Interviewer: Our target is a SnoaL-like domain protein from Shimia, and the surface the binder covers is a helical stretch with neighboring loops. The binder is a 65-residue minibinder.

Target sequence: MLSSMTAFFAAWSETDAAKRADALESTMAETFSYCDPNAAESIGDLETLNSYIGLFIQYAPGATAAVVNCSATQGHHRVTVAFRMADGSEKLGQYFVELDAEGRVTRMVGFAGLGEPE

Starting binder: SKRQLRALIKVIQNYMEKEARKEGPDIEFLERMLKTAKKMAKEMGYEEEFREEIEELEEIVEENQ

Co-folded model of the target and the binder:
């Protein structure tokens, strides 16, 4: 479901906290779990997720996040994301994503990089 | 909740430490992160409980002027 992932990662550059909250509410299932290597703990509520993304936006103003690849096995998605900083640098990551029947996120687990050997 | 605030303050601290390790750290960014941490603690009602964590962030700002 590319549309939910496109919407989710667009929130990572939305500086208006209220607009970002609305976007996350429409993208996330009522019950969800989010984690990535920078988060101190798993995040399971919209208010915390919105604040967490807001900290990234303050740290990296002008950065964007874009889905650059997506694959699935029986409804389990691997999503590759490029975080492109305002200075032109880029960081890649991958997310394991589970969606409900309506295409909303029930689980996201982020990984830094592409898992390259060595 | 207190658990959620602890997690967010840790993220703030990690961003501030990463910035402080750069050549020519952005002091205005460090000050904004400190202000954000204080605001979160006040709004969530845990100012006193996180006093020591906030003081650690203040030290990062002071060390970078």
């Amino acid at each position: 479901m590319l549309s939910s992932m496109t919407a989710f990662f667009a929130a990572w550059s939305e500086t208006d906290a209220a607009k970002r909250a609305d976007a996350l509410e429409s993208t996330m299932a009522e019950t969800f779990s989010y984690c990535d290597p920078n988060a101190a703990e798993s995040i399971g509520d919209l208010e915390t997720l919105n604040s967490y993304i807001g900290l990234f936006i303050q740290y990296a103003p002008g950065a964007t996040a874009a889905v650059v690849n997506c694959s699935a096995t029986q409804g389990h998605h691997r999503v590759t994301v490029a975080f492109r900083m305002a200075d032109g640098s880029e960081k890649l990551g991958q997310y394991f994503v589970e969606l409900d029947a309506e295409g909303r996120v029930t689980r996201m687990v982020g990984f830094a990089g592409l898992g390259e050997p060595e | 909740s207190k658990r959620q605030l602890r997690a967010l303050i840790k993220v703030i601290q990690n961003y501030m430490e990463k910035e402080a390790r750069k050549e020519g750290p952005d002091i205005e960014f460090l000050e904004r992160m400190l202000k954000t941490a204080k605001k979160m603690a006040k709004e969530m009602g845990y100012e006193e409980e996180f006093r020591e964590e906030i003081e650690e962030l203040e030290e990062i700002v002071e060390e970078n002027q």

How do they meet?

Designer: The binder's first helix lies across target loop residues N38, A40, E41 and D45 and helical residues T48, S51, Y52, L55, F56 and Y59. Its second helix reaches the target's Q58 and Y59. All structures and binding effects here are computed predictions, and none is measured.

Interviewer: Each mutant carries one binder edit and is compared with the baseline, the best design so far. What does K18->M do?

Designer: The predicted effect is neutral. Lysine and methionine both lie against the target's Y59 from the first helix, which suggests that the contact needs no charge. K18 stays.

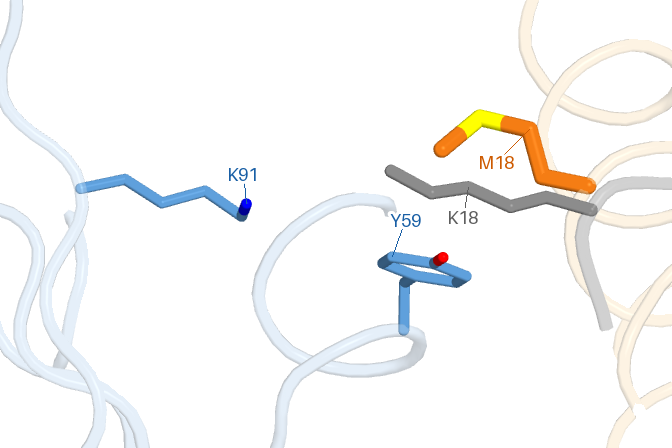
K18->M beside target Y59 and K91, with the old side chain gray, the new one orange and target residues blue. The close-ups each come from a single predicted structure, whose polar contacts are dashed; the text goes by what most predictions agree on, which may be fewer bonds.

Interviewer: How about Q4->Y, near the start of that helix?

Designer: It is expected to make little difference. Glutamine hydrogen-bonds to the target's D45, while tyrosine rests against D45 and T48. The added packing may just offset the lost bond, and the baseline is unchanged.

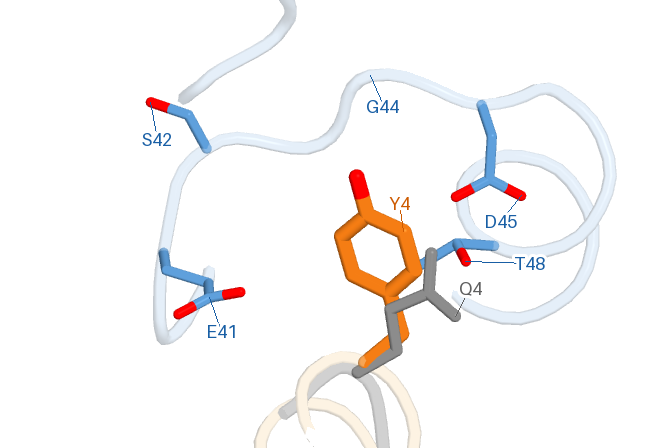
Q4->Y with target E41, S42, G44, D45 and T48.

Interviewer: And M33->F, in the second helix?

Designer: That is computed to be favorable. Methionine touches only the target's Q58, whereas phenylalanine reaches Y59 too, and binder R32 gains a backbone hydrogen bond with Q58. A rigid aromatic ring probably fits this part of the target helix better than a flexible chain. This mutant becomes the baseline.

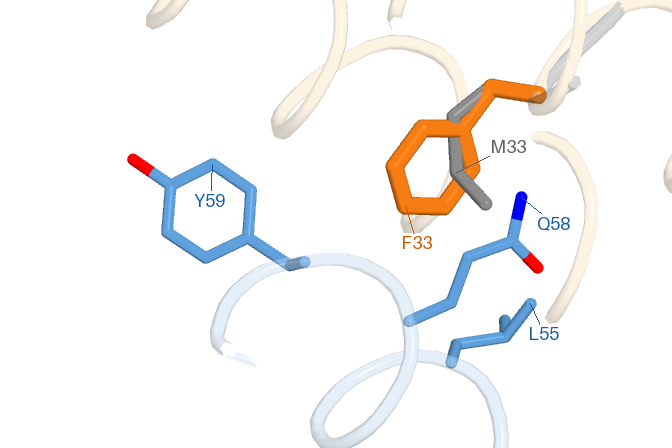
M33->F with target L55, Q58 and Y59.

Interviewer: What happens with V11->S?

Designer: It is expected to hurt badly. Valine, in the first helix, sits against the target's Y52 and L55. Serine keeps Y52 and bonds to the backbone of target N38, but loses L55. Elsewhere, binder R6 gains a salt bridge with target E41 and binder N14 a bond to the N38 backbone, while the hydrogen bonds from binder Y15 to N38, and from R32 and T36 to Q58, disappear. The new polar contacts apparently cannot replace a hydrophobic fit, so V11 stays.

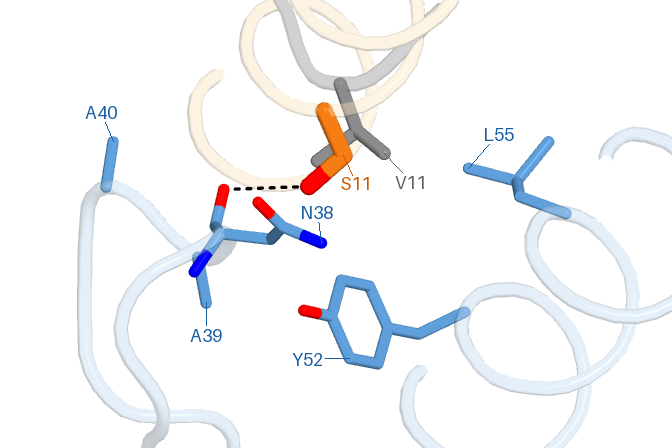
V11->S with target N38, A39, A40, Y52 and L55.

Interviewer: What about Q4->R?

Designer: The predicted effect is negligible. Arginine replaces glutamine's hydrogen bond to the target's D45 with a salt bridge and some packing. The charges match, but water may compete for them at this end of the interface. The edit is not kept.

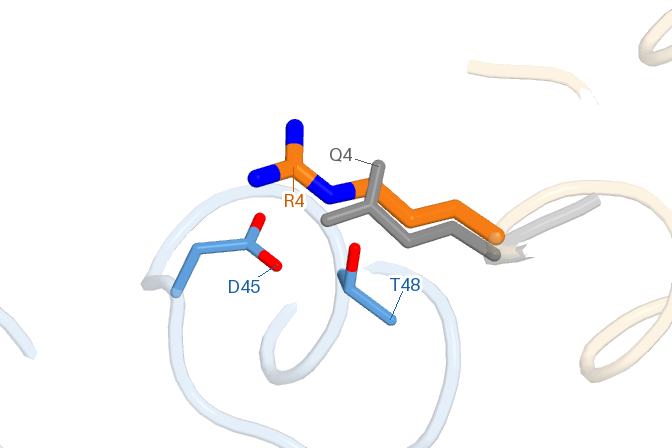
Q4->R with target D45 and T48.

Interviewer: And its neighbor, with R3->Q?

Designer: This is computed to be neutral. Arginine forms a salt bridge with E41 in the target's loop, and glutamine offers a hydrogen bond instead, still lying against it. The charge seems dispensable, though the baseline keeps R3.

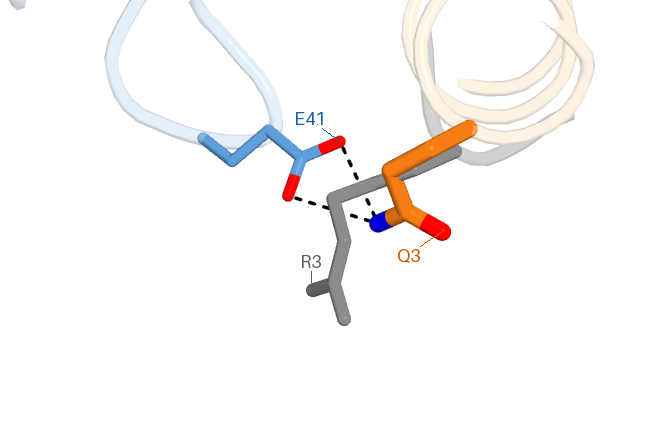
R3->Q with target E41.

Interviewer: How does F33->Y fare?

Designer: Its predicted effect is strongly negative. Tyrosine retains the packing on target Q58 and Y59, adds L55, and hydrogen-bonds to the backbone of L55 and Y59. Those contacts don't explain the result. One possibility is that accommodating the hydroxyl and stripping its water costs more than the bonds return. F33 stays.

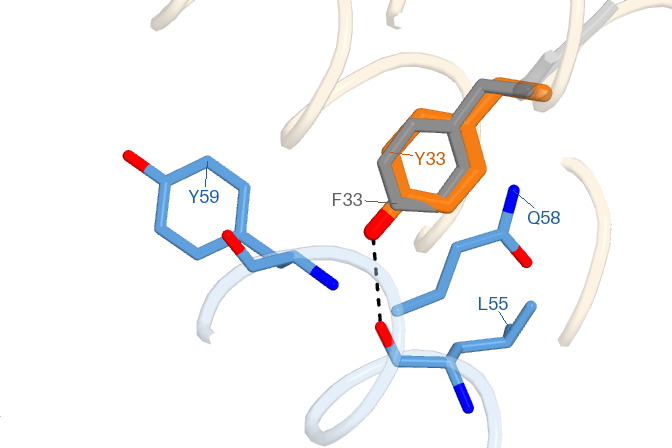
F33->Y with target L55, Q58 and Y59.

Interviewer: And F33->L?

Designer: Leucine is computed to be highly unfavorable. It touches the target's Q58 but gives up Y59, which the earlier methionine also misses. Hydrophobicity alone seems insufficient here. The site appears to suit a ring that reaches Y59 without an added hydroxyl, so phenylalanine remains.

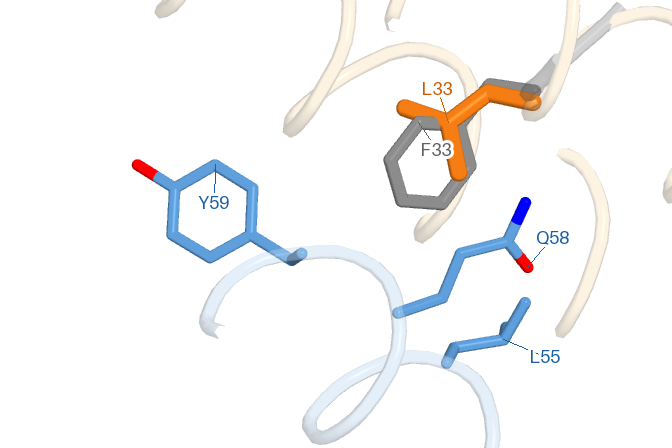
F33->L with target L55, Q58 and Y59.

Interviewer: What does R3->M do?

Designer: It is expected to neither help nor hurt. The salt bridge goes, and methionine only grazes the target's E41. Together with the glutamine mutant, this suggests that the pairing contributes little. The baseline stands.

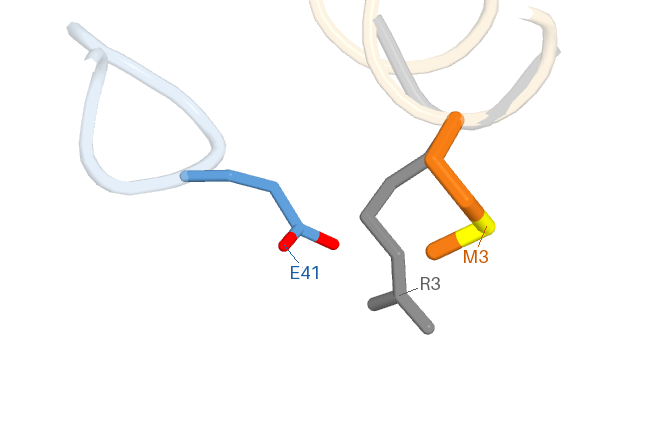
R3->M with target E41.

Interviewer: What about Y15->F, in the first helix?

Designer: The predicted effect is large and negative. Phenylalanine still nestles against target L55, F56 and Y59 and touches N38, but it lacks the hydroxyl that hydrogen-bonds to N38. Binder K18 picks up a bond to N38, while R3 loses its packing on target E41 and R32 its backbone bond with Q58. I infer that the hydroxyl helps hold the binder in position. Y15 is retained.

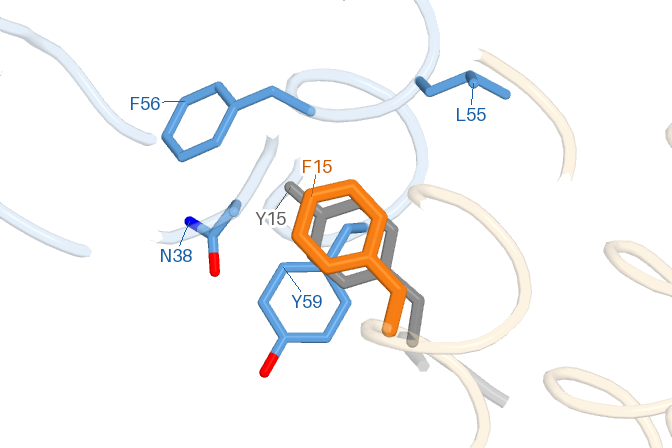
Y15->F with target N38, L55, F56 and Y59.

Interviewer: How about Q4->S?

Designer: That edit is expected to help. Glutamine's hydrogen bond to the target's D45 gives way to a serine that both bonds to and sits against T48. Tyrosine also touches T48 without benefit, so the gain plausibly comes from the short hydrogen bond, made by a side chain with little flexibility to lose. The baseline now carries S4 and F33.

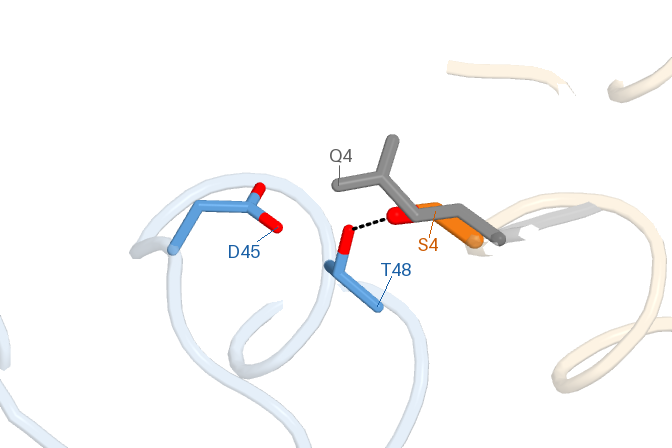
Q4->S with target D45 and T48.

Interviewer: And V11->Y?

Designer: It is computed to be very unfavorable. Valine fits against the target's Y52 and L55, but with tyrosine the prediction settles on no reliable binding arrangement, so I can't describe new contacts. The ring may simply be too large for the space. Valine stays.

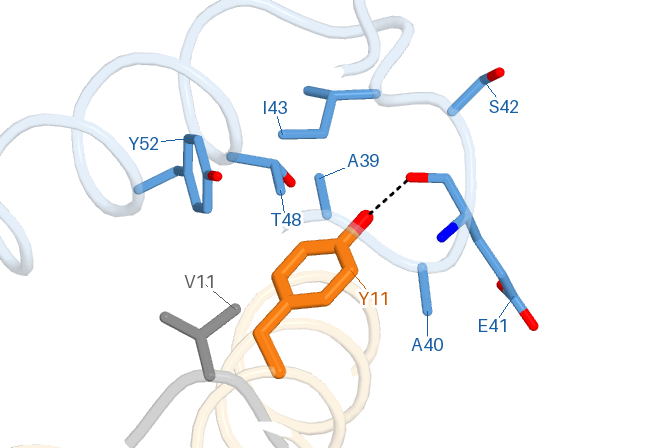
V11->Y with target A39, A40, E41, S42, I43, T48 and Y52.

Interviewer: What does V11->S do now that S4 is present?

Designer: Again the predicted effect is strongly negative. Serine bonds to the target's N38 backbone and touches Y52, but loses valine's contact with L55. Binder S4 gains a hydrogen bond to target D45, while R32 loses its backbone bond with Q58. Position 11 seems to need a compact nonpolar group, and V11 remains.

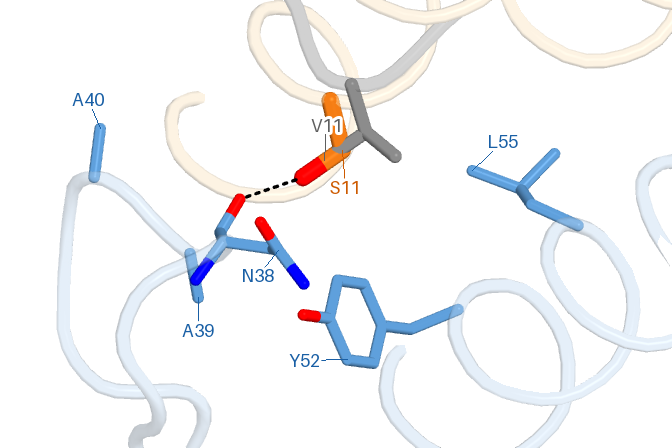
V11->S with target N38, A39, A40, Y52 and L55.

Interviewer: And Y15->F on this baseline?

Designer: It is expected to hurt, though less severely than before. The ring keeps its packing, but the hydrogen bond to target N38 goes, along with binder R3's salt bridge to E41 and R32's backbone bond with Q58. Both backgrounds point to a role for the hydroxyl, so Y15 stays.

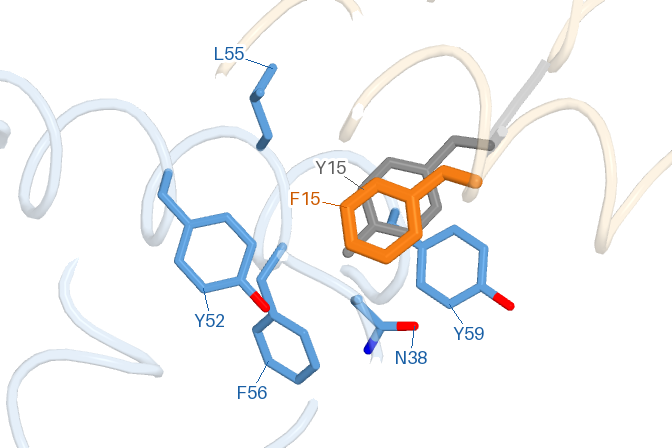
Y15->F with target N38, Y52, L55, F56 and Y59.

Interviewer: What comes of K10->R?

Designer: Essentially no effect is predicted. Both long, positive side chains lean from the first helix onto A40 in the target's loop, and arginine finds no new partner. K10 is kept.

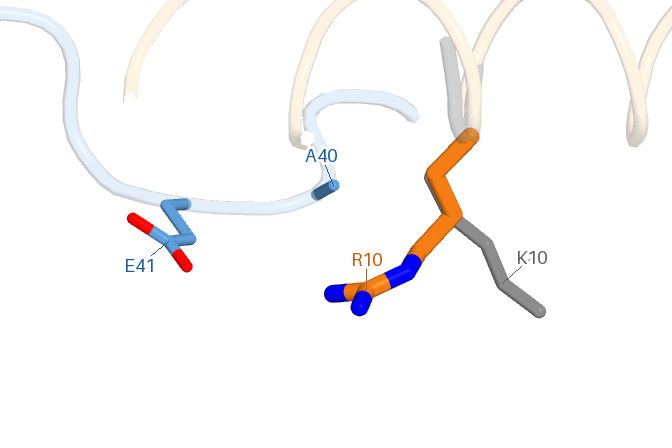
K10->R with target A40 and E41.

Interviewer: And M44->K, in the second helix?

Designer: The edit is computed to be neutral. Methionine has no consistent contact with the target. Lysine forms a salt bridge with target E47, and binder A7 settles against target E41. As at position 4, a new peripheral charge pair seems to add little, and the baseline keeps M44.

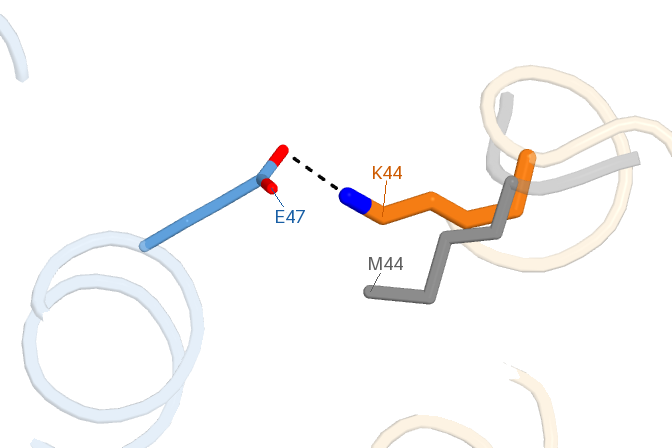
M44->K with target E47.

Interviewer: What about A7->Y?

Designer: Its predicted effect is negative. Alanine, in the first helix, only brushes the target's A40 and E41, whereas tyrosine presses against A39, A40, I43 and Y52. Meanwhile, binder L8 loses contact with target T48, and binder K10 with target A40. The ring may wedge its neighbors away from the surface. A7 stays.

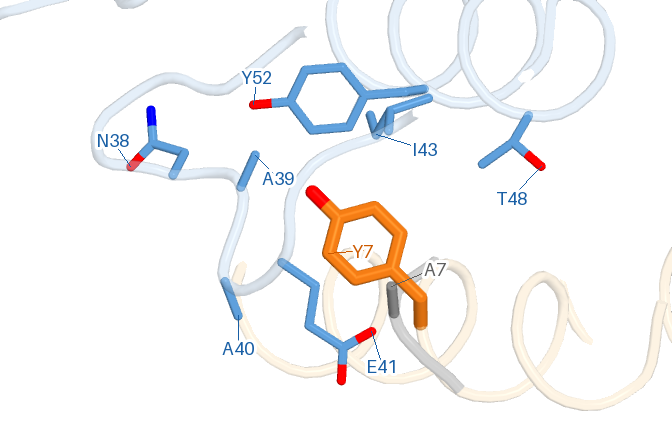
A7->Y with target N38, A39, A40, E41, I43, T48 and Y52.

Interviewer: Which design is best overall?

Designer: The one carrying M33->F and Q4->S. Together they are computed to be highly favorable relative to the start, and the interface is predicted with confidence.

Final binder: SKRSLRALIKVIQNYMEKEARKEGPDIEFLERFLKTAKKMAKEMGYEEEFREEIEELEEIVEENQ

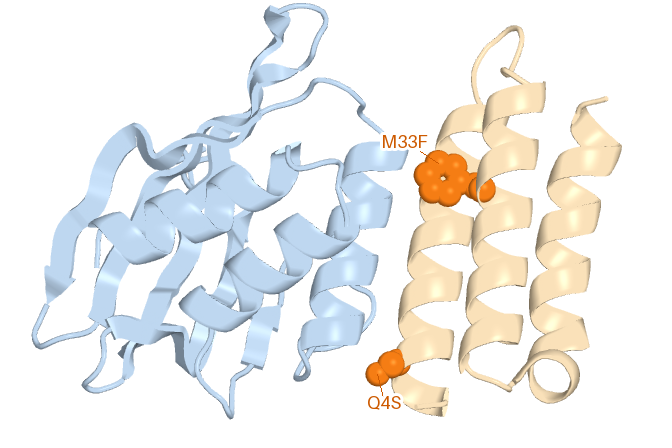
The final complex, with the target pale blue, the binder pale orange and side chains that differ from the start as orange spheres.

Interviewer: So what does this target want from a binder?

Designer: The predictions favor close, shape-matched packing on the target's Y52, L55, F56 and Y59, held by well-placed hydrogen bonds. On the binder, that means a compact hydrophobic valine at 11, a tyrosine at 15 whose hydroxyl reaches target N38, a phenylalanine at 33 against target Q58 and Y59, and a small serine at 4 bonding to target T48. Binder L8, I12, F29 and M40 add packing, and R32 and T36 bond with Q58, though no mutant tests those positions directly.

Binder positions 3, 10, 18 and 44 tolerate the substitutions tried, and the edits that create a salt bridge at 4 or 44 bring no predicted gain. The predictions argue against a bulky ring at 7 or 11, a polar serine at 11, removing the hydroxyl at 15, and either adding a hydroxyl or dropping the ring at 33. They favor an extra contact only when it suits the fit already there.